# Reading an antibody interface on a Blautia DUF3343 protein

A lysine surrounded by aspartates and glutamates is the most distinctive residue of this site, a largely helical surface on a DUF3343 domain-containing protein from Blautia. The binder is an antibody Fv. Every structure and binding effect described here comes from computation, not from measurement.

Target sequence: MREKNLTVIITFVSTTQAMAMESRGKKTGFEGRIIPVPREISASCGLAWKCGGQNQDTVEKYLSEEDLEYEGIYQILM

Starting Fv: VH: DVQLQESGPSLVKPSQTLSLTCSVTGDSKRIRLWSWIRKFPGNRLEYMGYVFNNGYTYYNPSLKSRISITRDTSKNQYYLDLNSVTTEDTATYYCANGISRYWGQGTLVTVSA VL: DIVLTQSPATLSVTPGNSVSLSCRASQSVLPFLHWYQQKSHESPRLLIKFIKLLLSGIPSRFSGSGSGTDFTLSINSVETEDFGMYFCQQSFSSNATFGGGTKLEIK

The two are predicted to dock like this:
Amino acid sequence: MREKNLTVIITFVSTTQAMAMESRGKKTGFEGRIIPVPREISASCGLAWKCGGQNQDTVEKYLSEEDLEYEGIYQILM
Amino acid sequence: DVQLQESGPSLVKPSQTLSLTCSVTGDSKRIRLWSWIRKFPGNRLEYMGYVFNNGYTYYNPSLKSRISITRDTSKNQYYLDLNSVTTEDTATYYCANGISRYWGQGTLVTVSA
Amino acid sequence: DIVLTQSPATLSVTPGNSVSLSCRASQSVLPFLHWYQQKSHESPRLLIKFIKLLLSGIPSRFSGSGSGTDFTLSINSVETEDFGMYFCQQSFSSNATFGGGTKLEIK
Repeated sequence: MREKNLTVIITFVSTTQAMAMESRGKKTGFEGRIIPVPREISASCGLAWKCGGQNQDTVEKYLSEEDLEYEGIYQILM
Repeated sequence: DVQLQESGPSLVKPSQTLSLTCSVTGDSKRIRLWSWIRKFPGNRLEYMGYVFNNGYTYYNPSLKSRISITRDTSKNQYYLDLNSVTTEDTATYYCANGISRYWGQGTLVTVSA
Repeated sequence: DIVLTQSPATLSVTPGNSVSLSCRASQSVLPFLHWYQQKSHESPRLLIKFIKLLLSGIPSRFSGSGSGTDFTLSINSVETEDFGMYFCQQSFSSNATFGGGTKLEIK
């Protein structure tokens, strides 16, 4: 049985921002992966980053430190 | 480049409130996290807390009842208030942002009767 | 709170020799482990972020490594300008604690 966890999701204005997040995440070892934007957040087609279990303030510090652009940050149960 | 400078009193009496200002100049548009850190005699660093641009704050639990960090975006300044100080609060206080990438020069605050 | 334990507290070295500084965390902080240098009368300077990524302008004689809870800052062929305090910091938790520091001094 897979347990659902409160997960931090980052959304982007563009594919360029999503790819920058993926590139930086890989280089720094920031756990997570690109996913389609969850329906809970938006019905639109787009890309998001699913964080690996970090809480939101850790994620926000990371985005600030790496100077990464994004659209929004959400917590959803998944 | 971003430059930070602390200002405020260098001497505060016990039981008073320590109030410091961090003035930020340069290209600060991308800075989203505004923090305070202090260094005690004996070279121990303590992370005090931060405020984000959206108003969310975090305070070190050891200081939570005494600390307030606030921001004035129109002046490009942010502030530390530390209530009910004791001699144990004597330290060099630094403002820092970008998760400690940019640091002010530090200001020594002595708490003494 | 996550405790970072740095060892040794003081390290005496002759310029030209290599040294390693240890930082051990009370729990995993991967990859949120960073290293700072602080010389007398100066503010801390970020040397390495995320275990091993050197900041621009930092000499290549500095390197970082580690996994899990054990992290190392290495300085190959120490120069006289390298003497001072070295701190590790974790940013995994909201309380981004520092280690107690290692003083690097001339032997």

Numbering runs sequentially along each chain and follows no antibody scheme. Antibody residues are labelled heavy-chain or light-chain, and all others belong to the target.

In the starting model, that lysine, Lys61, lies against heavy-chain Leu33 and Tyr50, while heavy-chain Arg30 pairs with target Asp67. Light-chain Phe32 and Phe50 flank target Tyr62. Each trial is compared with the baseline, the best design so far.

## Trial 1

What happens to complex formation with heavy-chain Tyr50Arg and light-chain Phe32Ser?

Prediction: Complex formation is strongly disfavoured.

In the baseline, heavy-chain Tyr50 hydrogen-bonds to target Asp57 and rests against Lys61, while light-chain Phe32 touches target Phe30, Gln54, Thr58 and Tyr62. The variant cannot be placed reliably, so its contacts are unknown. Arginine could repel Lys61, and serine gives up a broad aromatic surface; either might contribute.

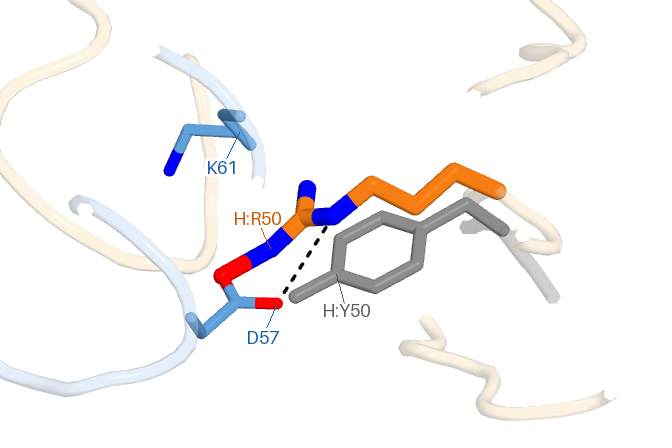
Heavy-chain Tyr50Arg is shown near target Asp57 and Lys61, with the old side chain gray, the new one orange and target residues blue. These views use one predicted model apiece and draw its polar contacts as dashes; the text goes by what most predictions agree on, which may be fewer bonds.

## Trial 2

If heavy-chain Tyr50Trp and Ile99Ser go into the binder, is the complex more or less stable?

Prediction: Less stable.

Heavy-chain Trp50 leans on target Asp57 but lacks the tyrosine's hydrogen bond and its contact with Lys61. Heavy-chain Ser99, in CDR-H3, still meets target Glu65, as isoleucine does. Elsewhere, light-chain Phe32 loses touch with target Tyr62. The bulkier ring may fit poorly, though its effect cannot be separated from the serine's.

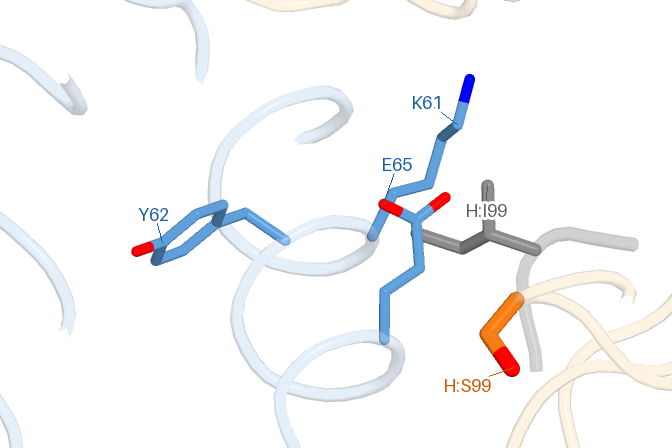
Heavy-chain Ile99Ser is shown with target Lys61, Tyr62 and Glu65.

## Trial 3

Is the variant with light-chain Phe50Arg and Phe92Thr worth pursuing for binding?

Prediction: No, it binds far worse.

Light-chain Phe50, in CDR-L2, lies against target Thr28, Tyr62 and Glu66. Light-chain Phe92, in CDR-L3, has a backbone hydrogen bond with target Thr58. No dependable binding arrangement emerges for the variant. Threonine could in principle keep a backbone bond, so suspicion falls more on replacing a well-seated ring with a positive charge near target Arg24 and Lys27.

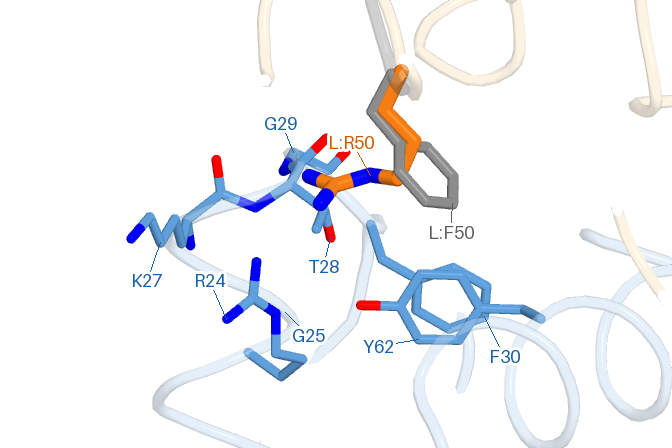
Light-chain Phe50Arg, with the variant laid onto the earlier design's pose, is shown among target Arg24, Lys27, Thr28, Phe30 and Tyr62.

## Trial 4

If heavy-chain Tyr56Lys and Ile99Val are the only differences from the baseline, does binding remain the same?

Prediction: No, it increases.

Heavy-chain Tyr56, in CDR-H2, only grazes target Asp57, whereas lysine forms salt bridges with Asp57 and Glu60. Heavy-chain Val99 preserves the contact with target Glu65. Backbone hydrogen bonds also appear from heavy-chain Arg32 to target Ser64 and from light-chain Ser91 to target Lys61. Charge pairing is the likeliest explanation, although valine may contribute. Both swaps enter the baseline.

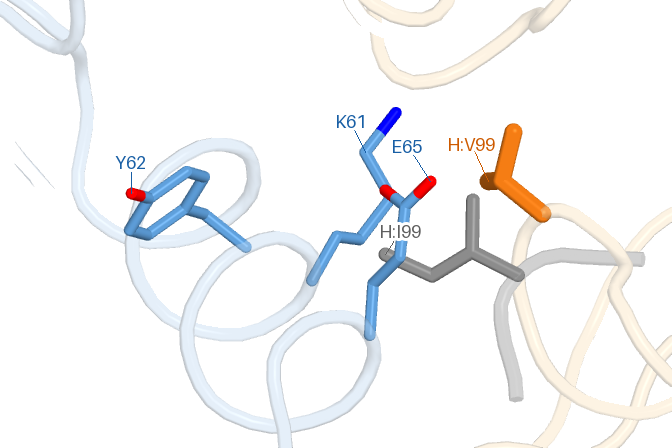
Heavy-chain Ile99Val is shown beside target Lys61, Tyr62 and Glu65.

## Trial 5

Is heavy-chain Phe52Ile with light-chain Phe92Arg a neutral change as far as binding goes?

Prediction: Yes, roughly neutral.

Heavy-chain Phe52 rests on target Glu60, which isoleucine hardly reaches, and heavy-chain Arg32 loses its bond to target Ser64. Light-chain Arg92 keeps the backbone hydrogen bond with target Thr58, suggesting that this link depends little on the side chain. The baseline is unchanged.

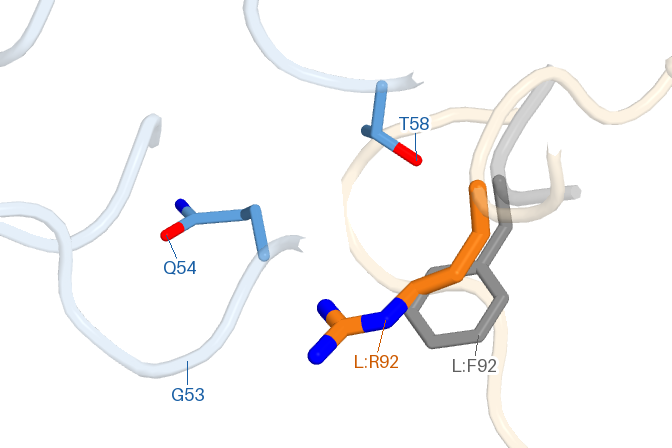
Light-chain Phe92Arg is shown with target Gly53, Gln54 and Thr58.

## Trial 6

What effect do heavy-chain Arg30Leu and light-chain His34Tyr have on complex formation?

Prediction: Complex formation is essentially unaffected.

Heavy-chain Arg30, in CDR-H1, forms a salt bridge with target Asp67; leucine merely brushes that residue. Light-chain His34 has no lasting target contact, and tyrosine just reaches Glu65. Light-chain Ser94 settles against target Asp57, while heavy-chain Arg32 loses its bond to Ser64. The salt bridge may be worth little, as exposed ion pairs often are, or the small gains may offset its loss. Neither swap is kept.

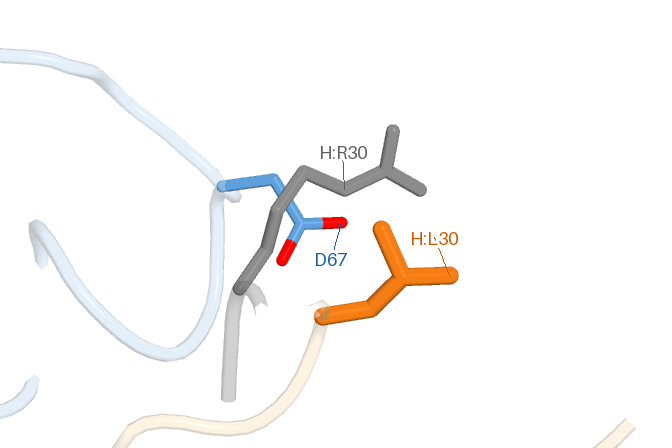
Heavy-chain Arg30Leu is shown next to target Asp67.

## Trial 7

With heavy-chain Tyr50Ser and light-chain Leu53Phe, is the complex more or less stable?

Prediction: Less stable.

Heavy-chain Ser50 gives up the tyrosine's contact with target Lys61 and finds no replacement. Light-chain Ser91 also loses its backbone bond to Lys61. Light-chain Phe53 covers target Lys27 and Thr28, just as leucine does. Heavy-chain Arg32 now meets target Tyr70, and light-chain Lys49 pairs with Glu65, but these gains apparently do not make up for the losses around Lys61.

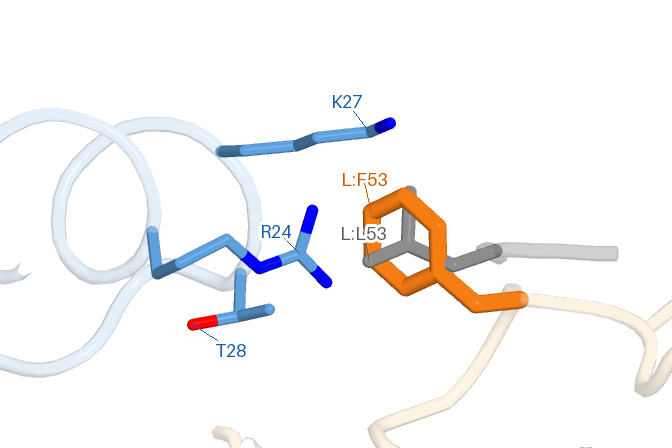
Light-chain Leu53Phe is shown with target Arg24, Lys27 and Thr28.

## Trial 8

Does the variant with heavy-chain Ile31Arg and Tyr50Lys merit pursuing for binding?

Prediction: No, it binds much worse.

In the baseline, heavy-chain Ile31 skims target Ser64 and heavy-chain Tyr50 supports target Lys61. The variant's position on the target is too uncertain to read contacts from. As in trial 1, a positive side chain at heavy-chain position 50 may repel Lys61, though the accompanying arginine could also be responsible.

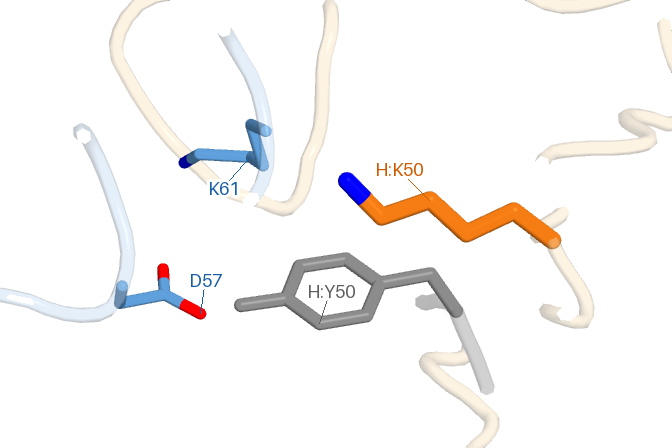
Heavy-chain Tyr50Lys is shown near target Asp57 and Lys61.

## Trial 9

If only heavy-chain Leu33Arg and Tyr50His distinguish a variant from the baseline, does binding stay the same?

Prediction: No, it decreases sharply.

Heavy-chain Arg33 keeps leucine's contact with target Lys61 and adds a salt bridge to Glu65, but loses a backbone hydrogen bond with Ser64. Heavy-chain His50 trades contact with Lys61 for a hydrogen bond to Asp57. Heavy-chain Phe52 also reaches target Asp57, while heavy-chain Lys56 loses its salt bridge there. Placing a positive charge against Lys61 while withdrawing the tyrosine plausibly outweighs the new bonds.

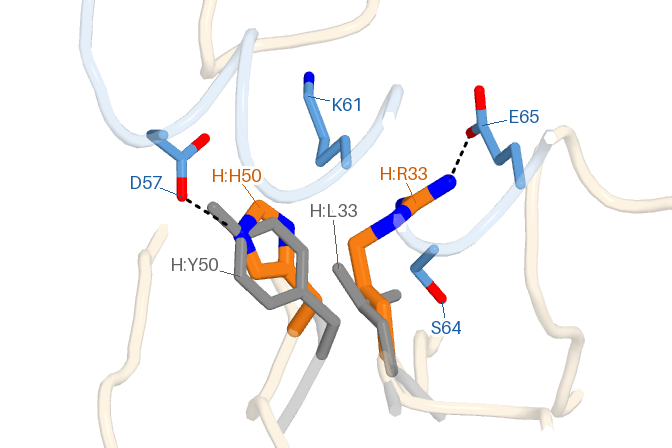
Heavy-chain Leu33Arg and Tyr50His are shown with target Asp57, Lys61, Ser64 and Glu65.

## Trial 10

Are heavy-chain Lys56Leu and light-chain Lys49Arg together neutral for binding?

Prediction: No, they are detrimental.

Heavy-chain Leu56 loses the salt bridges to target Asp57 and Glu60 and has no persistent contact. In the framework, light-chain Arg49 behaves much like lysine, pairing with target Glu66 near the like-charged Arg24, with some added packing against Glu66. Heavy-chain Tyr50 shifts from target Lys61 to Asp57, and heavy-chain Arg32 releases Ser64. Together with trial 4, this points to the value of heavy-chain Lys56.

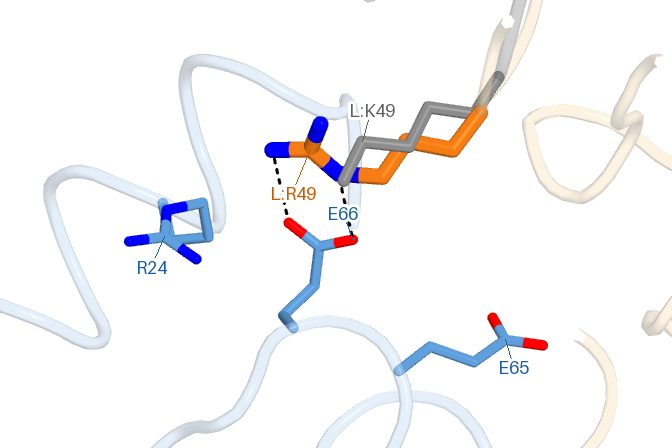
Light-chain Lys49Arg is shown with target Arg24, Glu65 and Glu66.

## Trial 11

How do heavy-chain Phe52Tyr and light-chain Ala96Asp affect complex formation?

Prediction: Complex formation is favoured.

Heavy-chain Tyr52 retains the ring's contact with target Glu60, extends to Ser64 and hydrogen-bonds to the backbone of Lys61. Light-chain Ala96 makes no regular contact, but aspartate in this CDR-L3 position forms a salt bridge with Lys61. Heavy-chain Arg32 exchanges its bond to target Ser64 for packing and a salt bridge with Asp67. Both swaps give Lys61 a suitable polar partner, so either may help. Both join the baseline.

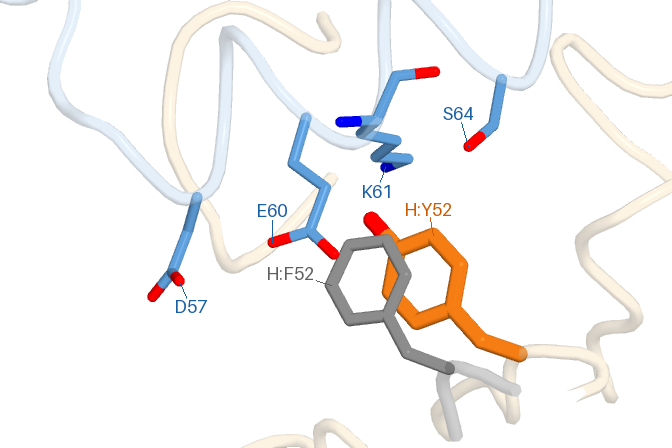
Heavy-chain Phe52Tyr is shown with target Asp57, Glu60, Lys61 and Ser64.

## Trial 12

If heavy-chain Val99Glu and light-chain Phe32His are introduced, is the complex more or less stable?

Prediction: About equally stable.

Heavy-chain Glu99 still touches target Glu65, but loses valine's backbone hydrogen bond there and brings a like charge near Glu66. Light-chain His32 keeps target Phe30 and Tyr62 while letting go of Thr58. Light-chain Pro31 gains contact with target Phe30, and light-chain Ser94 hydrogen-bonds to Asp57, perhaps balancing the losses. The baseline stands.

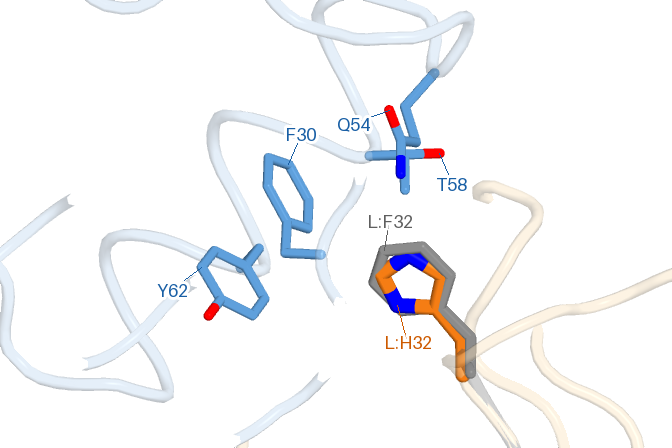
Light-chain Phe32His is shown among target Phe30, Gln54, Thr58 and Tyr62.

## Trial 13

For binding, is the variant with heavy-chain Leu33Ile and light-chain Phe32Trp worth pursuing?

Prediction: No, it binds worse.

Heavy-chain Ile33 keeps leucine's contact with target Lys61 and adds Ser64 and Glu65. Light-chain Trp32 meets target Phe30, Thr58 and Tyr62, as phenylalanine does. The contacts do not explain the decline, although different branching or a larger ring might strain the fit.

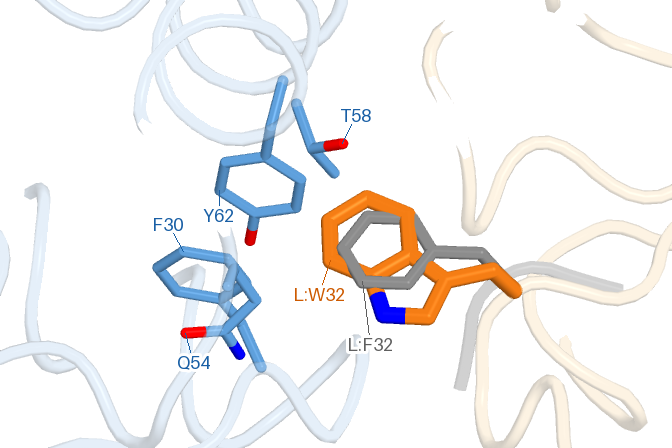
Light-chain Phe32Trp is shown with target Phe30, Gln54, Thr58 and Tyr62.

## Trial 14

With light-chain Phe32Tyr and Ser94Asn as the only changes to the baseline, does binding remain the same?

Prediction: No, it decreases.

Light-chain Tyr32 holds target Phe30 and Thr58 but loses Tyr62. Light-chain Asn94 hydrogen-bonds to target Asp57, which serine scarcely contacts, while heavy-chain Arg32 loses its salt bridge with Asp67. Considering the histidine and tryptophan variants too, light-chain position 32 may suit a ring no larger than phenylalanine's, though no trial changes it alone.

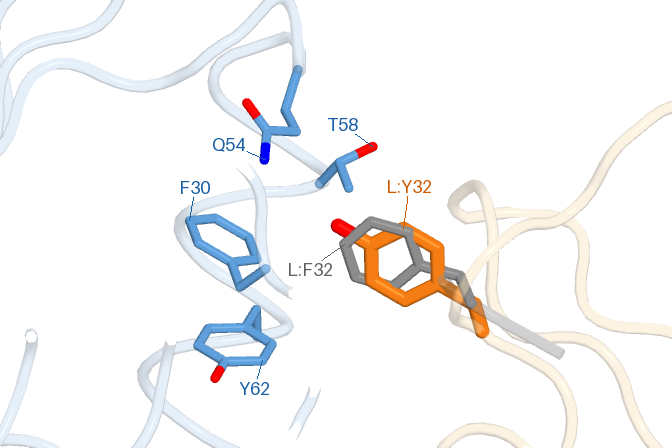
Light-chain Phe32Tyr is shown near target Phe30, Gln54, Thr58 and Tyr62.

## Trial 15

Is heavy-chain Tyr50Asp with light-chain Phe92Tyr neutral as far as binding goes?

Prediction: Yes, approximately neutral.

Heavy-chain Asp50 replaces the ring's packing against target Lys61 with a salt bridge. Light-chain Tyr92 preserves the backbone bond with target Thr58, and heavy-chain Leu33 gains contact with Glu65. Heavy-chain position 50 therefore seems able to serve Lys61 through either packing or opposite charge. The baseline is retained.

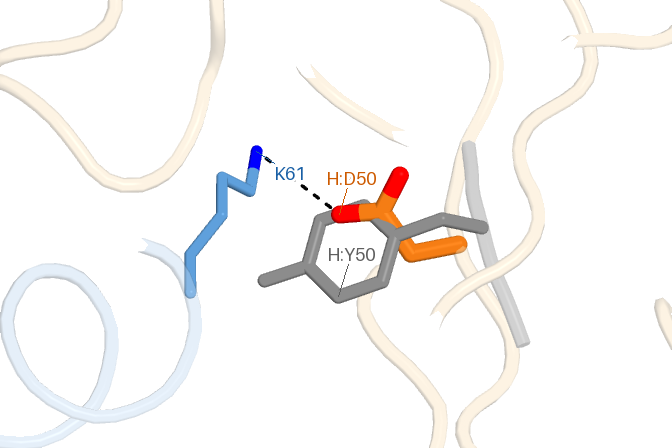
Heavy-chain Tyr50Asp is shown beside target Lys61.

## The final design

The best design comes from trial 11 and carries heavy-chain Phe52Tyr, Tyr56Lys and Ile99Val with light-chain Ala96Asp. It is predicted to bind far better than the starting Fv, and its interface is modelled with confidence.

Final Fv: VH: DVQLQESGPSLVKPSQTLSLTCSVTGDSKRIRLWSWIRKFPGNRLEYMGYVYNNGKTYYNPSLKSRISITRDTSKNQYYLDLNSVTTEDTATYYCANGVSRYWGQGTLVTVSA VL: DIVLTQSPATLSVTPGNSVSLSCRASQSVLPFLHWYQQKSHESPRLLIKFIKLLLSGIPSRFSGSGSGTDFTLSINSVETEDFGMYFCQQSFSSNDTFGGGTKLEIK

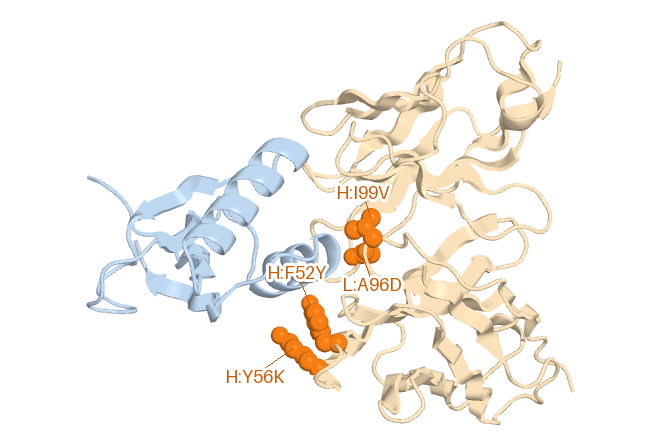
The whole final complex shows the target in pale blue and the binder in pale orange, with side chains that differ from the start as orange spheres.

## What this target wants from a binder

Because the swaps come in pairs, preferences at single positions remain inferences.

Around target Lys61, the predictions favour leucine at heavy-chain 33 and tyrosine at heavy-chain 50 for packing, tyrosine at heavy-chain 52 for a hydrogen bond to the target backbone, and aspartate at light-chain 96 for charge pairing. Aspartate also appears acceptable at heavy-chain 50.

For the surrounding acids, they favour lysine at heavy-chain 56, facing target Asp57 and Glu60, and a compact valine at heavy-chain 99, against Glu65. Heavy-chain Arg30 and Arg32 pair with target Asp67, though the former seems replaceable, and light-chain Lys49 pairs with Glu66.

Around target Tyr62 and Thr28, they favour keeping light-chain Phe32 and Phe50, flanked by light-chain Pro31 and Leu53. Light-chain 92 bonds through the backbone and accepts phenylalanine, tyrosine or arginine.

The predictions argue most strongly against positive side chains at heavy-chain 33 and 50, next to target Lys61, and at light-chain 50. They also discourage tryptophan, histidine or serine at heavy-chain 50, and either serine or a larger ring at light-chain 32.